Biochemist: The target is a MarR family DNA-binding transcriptional regulator from Actinomycetes, with this sequence: MPIEEWPTMTTEPTPRADTAPDDRAAPAPEDLLEPLALVVRGHHDDLTAVAARHGLSTSQARALIALTEPMPMSALAAHLVCDASNATGLIGRMEARGLVVRTPAPGDRRSKVASRTPEGTALAHTIRAEMRAVHGALEALTPEERTALLPLLERLGQLLYA

The starting binder is this nanobody: QVQLVEYGGGSVQAGGYLRLSCVASGSFIFLYPMGWYRQAPGKERELVASINPGGGKYYADSVKGRFTISRDNAKNTVYLQMNSLKPEDTAVYYCAAIRMSFFDTNYWGQGTQVTVSS

Structural biologist: All structures and binding outcomes here are computed predictions, and none has been measured.

Biochemist: If we introduce F102L, should we expect the binder to improve?

Structural biologist: No, expect a decline. In the binder's CDR3 loop, Phe102 rests against target His43. Leucine keeps that contact and adds target Arg128 and Met131, so the contacts don't explain the loss.

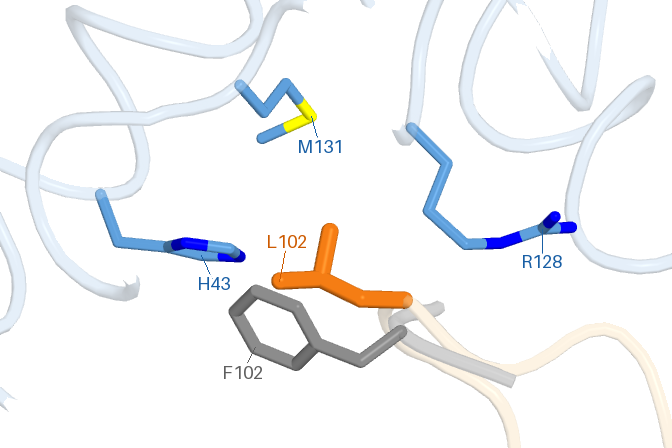
F102L, with the old side chain gray, the new one orange, and target His43, Arg128 and Met131 blue. Here and below, any dashes link polar atoms that lie close in one sampled model; a bond that most other predictions lack is treated as absent in the text.

Biochemist: Does F30Y+F102W+D104P damage binding?

Structural biologist: It does; binding is predicted to suffer, and no reliable pose emerges. Binder Phe30 originally lies against target Gly157 and Gln158, while binder Asp104 forms salt bridges with target Arg116 and Arg128. Proline cannot form those bridges, though any of the replacements could contribute.

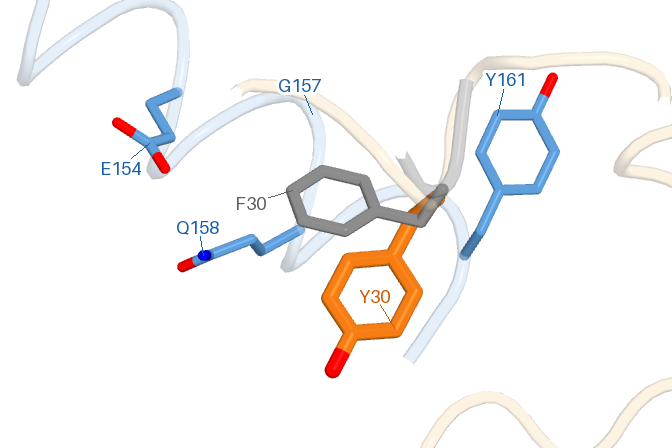
F30Y beside target Glu154, Gly157, Gln158 and Tyr161.

Biochemist: If the binder carries G54F+Y58G+D104R, does binding get stronger?

Structural biologist: No, predicted binding weakens sharply, and the binder's placement is uncertain. Glycine removes the binder's Tyr58 ring from target Pro72, Ser74 and Ala75, while arginine at 104 would face two target arginines. Either could hurt, as could added bulk near target Tyr161.

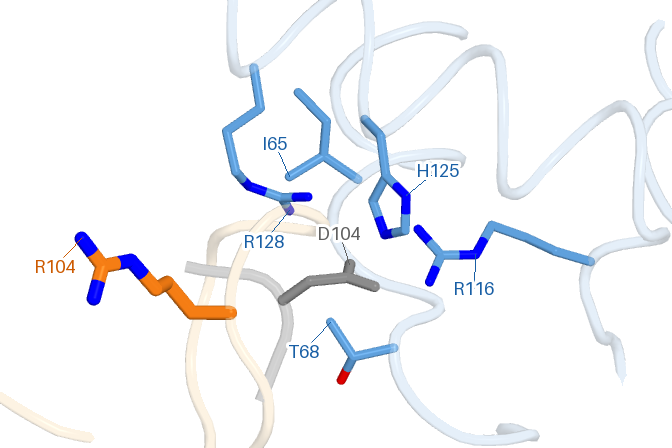
D104R laid onto the baseline pose, near target Arg116, His125 and Arg128.

Biochemist: True or false: D104N strengthens binding.

Structural biologist: False; modelled binding gets weaker, with no dependable pose. Asparagine is about the size of aspartate but neutral, which suggests that target Arg116 and Arg128 favor a negative partner.

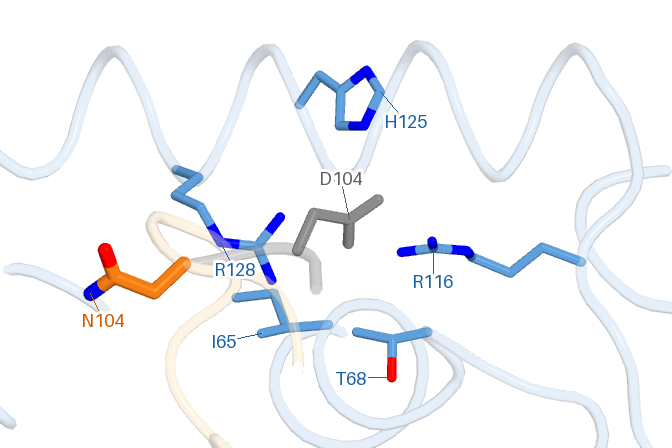
D104N laid onto the baseline pose, near target Arg116, His125 and Arg128.

Biochemist: Should we expect improvement from Y58E+S101K+F102M?

Structural biologist: No, expect a steep decline. The binder loses two aromatic rings and gains a positive charge at 101, where its backbone originally hydrogen-bonds to target Arg128. Lost packing and repulsion are plausible causes, but there is no trustworthy pose to check.

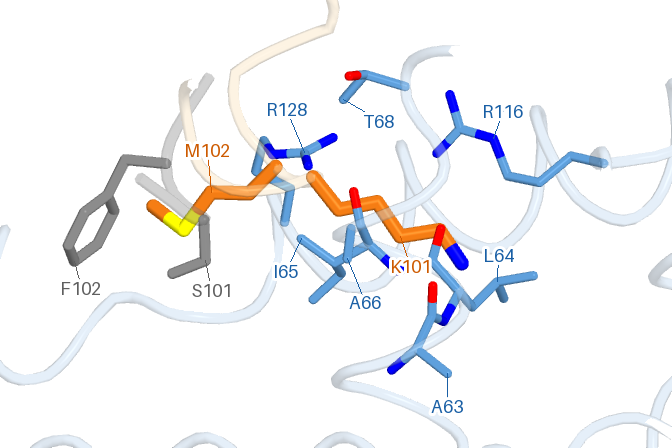
S101K+F102M laid onto the baseline pose, near target Ile65, Arg116 and Arg128.

Biochemist: Does F102N harm binding?

Structural biologist: It does; predicted binding falls, and the pose is unresolved. Since both polar asparagine and hydrophobic leucine do worse than phenylalanine, an aromatic ring may suit the spot beside target His43.

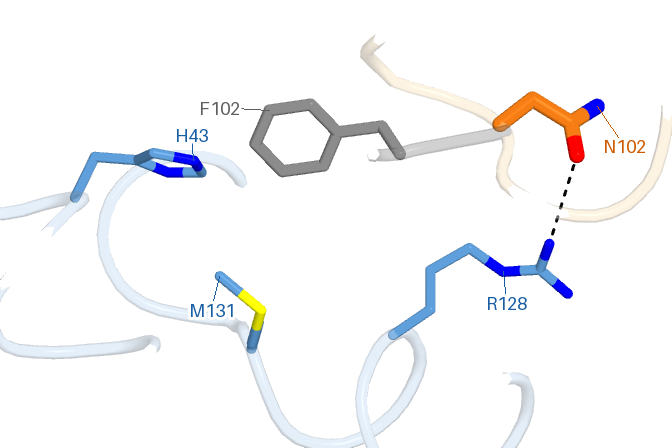
F102N beside target His43, Arg128 and Met131.

Biochemist: Would a binder carrying F28L+F30L+Y58D hold more tightly?

Structural biologist: No, it is predicted to bind far more weakly, without a convincing pose. Binder Phe28 normally covers target Leu150, Leu153 and Glu154, with Phe30 further along that helix. Smaller leucines may cover it less well, though losing the binder's Tyr58 ring could matter as much.

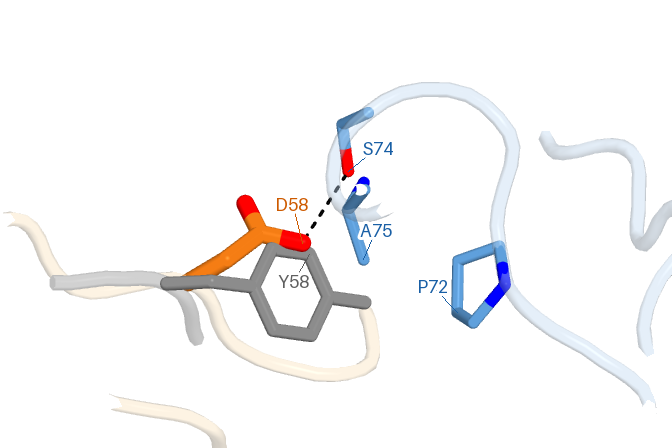
Y58D beside target Pro72, Ser74 and Ala75.

Biochemist: True or false: F103G strengthens binding.

Structural biologist: True, computed binding improves, and this design becomes the baseline. Binder residue 103 hydrogen-bonds to target Arg128 through its backbone, which glycine preserves. Elsewhere, binder Pro33 now meets target His79, and binder Met100 meets target Ala66 and His79. Removing the ring may let the loop settle closer.

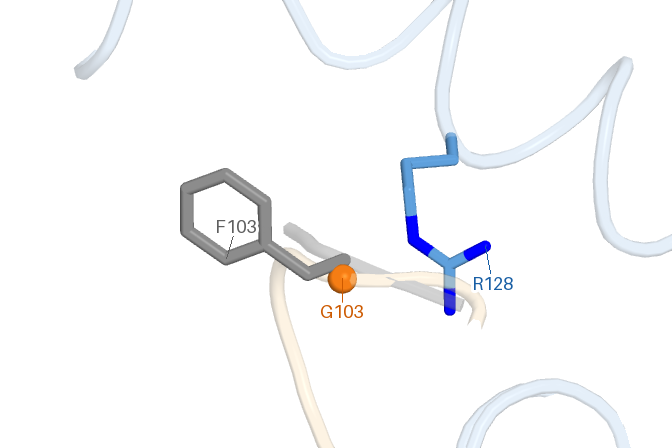
F103G beside target Arg128.

Biochemist: If we add G55R+G56N+N106T, should the binder improve?

Structural biologist: Yes, improvement is expected, and all three join the baseline. Neither glycine has a consistent partner, whereas binder Arg55 hydrogen-bonds to the backbone of target Tyr161 and Ala162, and binder Asn56 touches target Ala78. Binder residue 106 shifts its hydrogen bond from target Thr68 to Glu69, which loses its salt bridge with binder Arg45. No replacement can be credited alone.

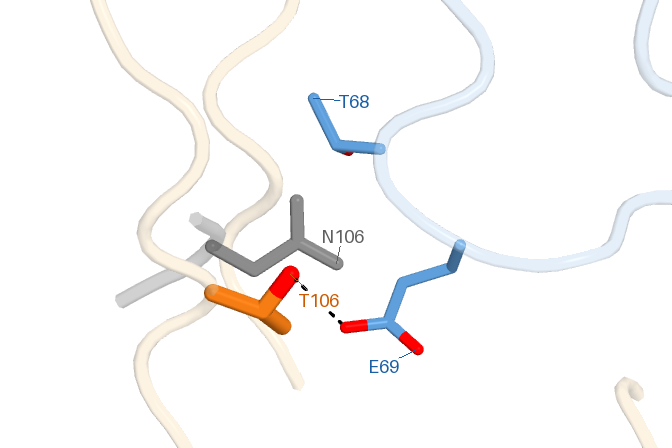
N106T beside target Thr68 and Glu69.

Biochemist: Is I98T damaging to binding?

Structural biologist: It is; predicted binding suffers badly. Either side chain only grazes target Thr68, but the binder's CDR2 loop loses its hydrogen bonds from Ser50 to target His79 and from Asn52 to the backbone of target Ala78. Isoleucine may support the shape of the binding surface.

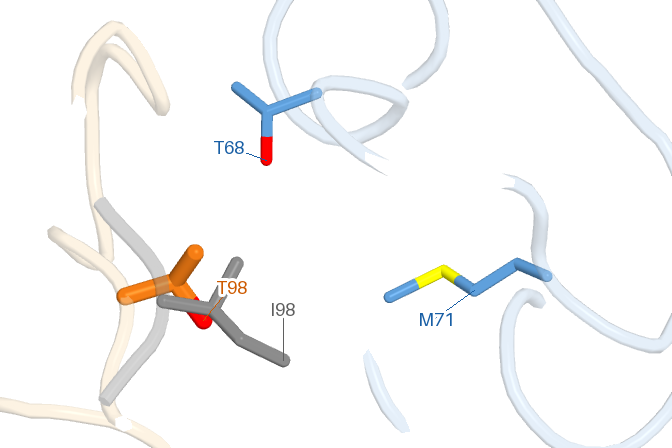
I98T beside target Thr68 and Met71.

Biochemist: With F30G+G54A+N56F, does binding get stronger?

Structural biologist: No, it is expected to weaken greatly. Glycine at 30 gives up packing against target Glu154, Gly157 and Gln158, and phenylalanine at 56 loses target Ala78. Alanine at 54 sits more fully against target Tyr161, apparently too little to compensate.

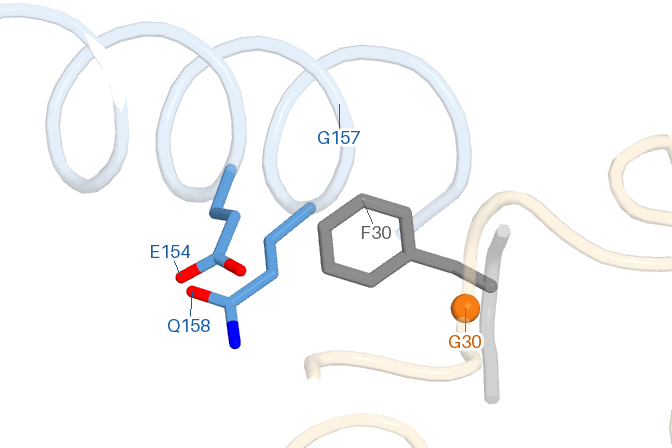
F30G beside target Glu154, Gly157 and Gln158.

Biochemist: True or false: F28S+F30Y+F102W improves binding.

Structural biologist: False; modelled binding gets weaker. Binder Tyr30 keeps the helix contacts and adds a hydrogen bond to the backbone of target Glu154, while binder Trp102 touches target His43 and His135. However, serine at 28 loses the packing against Glu154, and binder Ser50 loses its bond to target His79. These losses may outweigh the gains.

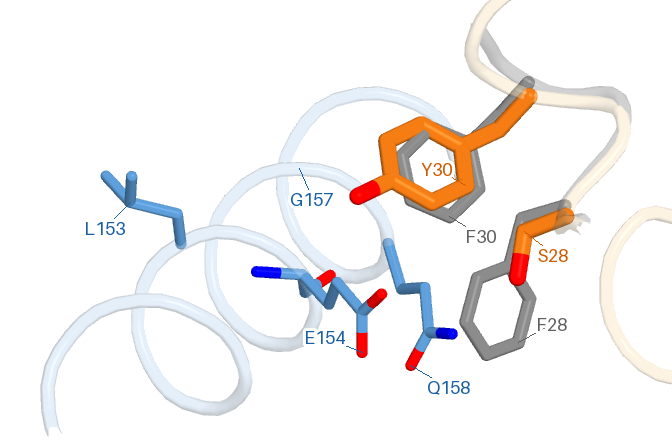
F28S+F30Y beside target Leu153, Glu154, Gly157 and Gln158.

Biochemist: Should we expect I51H+F102S+D104T to help?

Structural biologist: No, expect a large decline, with no credible pose. Removing both the ring beside target His43 and the charge paired with target Arg116 echoes earlier losses. Binder Ile51 only brushes target His79, but replacing it might disturb the nanobody's own packing.

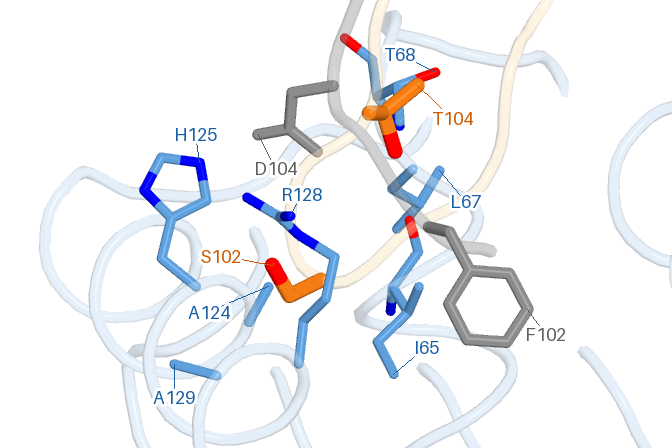
F102S+D104T laid onto the baseline pose, near target Ile65, Thr68, His125 and Arg128.

Biochemist: Does P33V+F102W+D104E damage binding?

Structural biologist: It doesn't; predicted binding improves greatly, making this the baseline. Binder Trp102 hydrogen-bonds to target His43 and extends the packing to Ile65, Arg128 and Met131. Binder Glu104, longer than aspartate, bridges both target Arg116 and Arg128, where the previous baseline bridges only Arg116. Binder Val33 keeps the contact with target His79. The gain belongs to the combination, since tryptophan also appears in two losing designs.

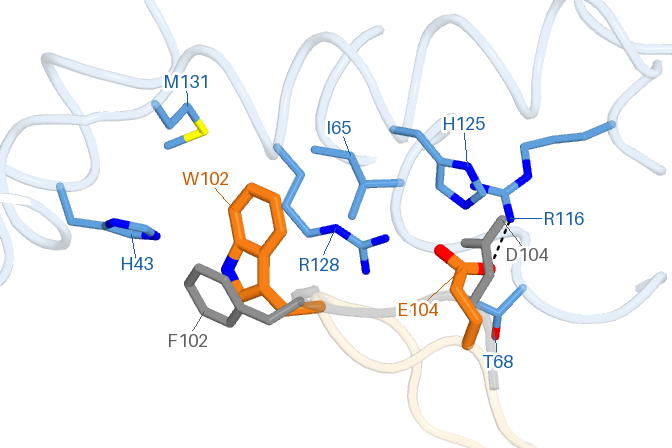
F102W+D104E beside target His43, Ile65, Arg116, Arg128 and Met131.

Biochemist: If the binder carries N52Y, does it bind more strongly?

Structural biologist: No, computed binding weakens sharply, so the baseline stays. Tyrosine still touches target His79 and adds a hydrogen bond to the backbone of target Ala75. Yet His79 loses its packing with binder Val33 and its bond to binder Ser50, and binder Arg99 loses its backbone bond to target Thr68. The larger ring may crowd this patch.

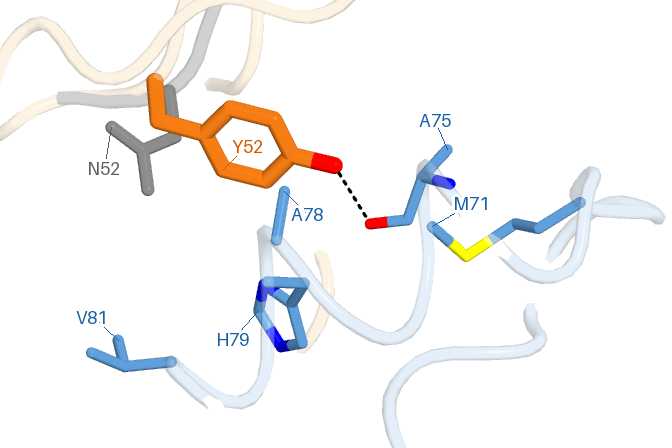
N52Y beside target Ala75, Ala78 and His79.

Biochemist: Which design is best overall?

Structural biologist: The one carrying P33V+G55R+G56N+F102W+F103G+D104E+N106T, predicted to bind far better than the start, with a confidently modelled interface. Its sequence is: QVQLVEYGGGSVQAGGYLRLSCVASGSFIFLYVMGWYRQAPGKERELVASINPGRNKYYADSVKGRFTISRDNAKNTVYLQMNSLKPEDTAVYYCAAIRMSWGETTYWGQGTQVTVSS

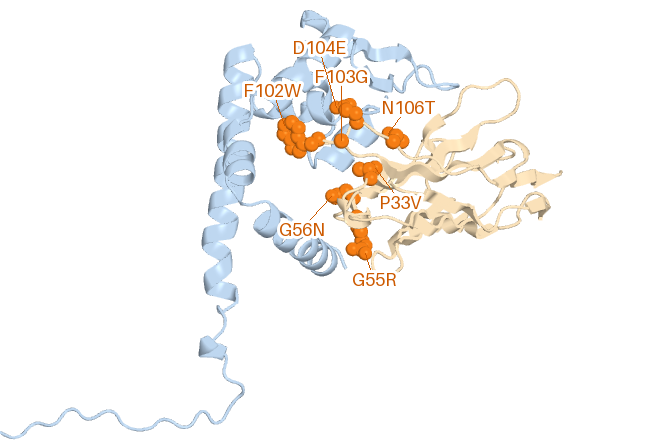
The final complex, with the target pale blue, the binder pale orange and the replaced side chains as orange spheres.

Biochemist: What does this target want from a binder?

Structural biologist: In CDR3, the predictions favor an aromatic residue at 102 against target His43 and an acid at 104 facing target Arg116 and Arg128. The best design has tryptophan and glutamate there, with glycine between them. They also favor keeping binder Phe28 and Phe30 along the target helix around Glu154, and binder Tyr58 against target Pro72, Ser74 and Ala75, although that evidence comes from combined replacements. The same caution applies to the hydrogen bonds from binder Arg55 and Thr106.

They argue against neutralizing or reversing the charge at binder position 104, stripping those aromatic rings, putting tyrosine at 52 beside target His79, or trading the hydrophobic Ile98 for threonine.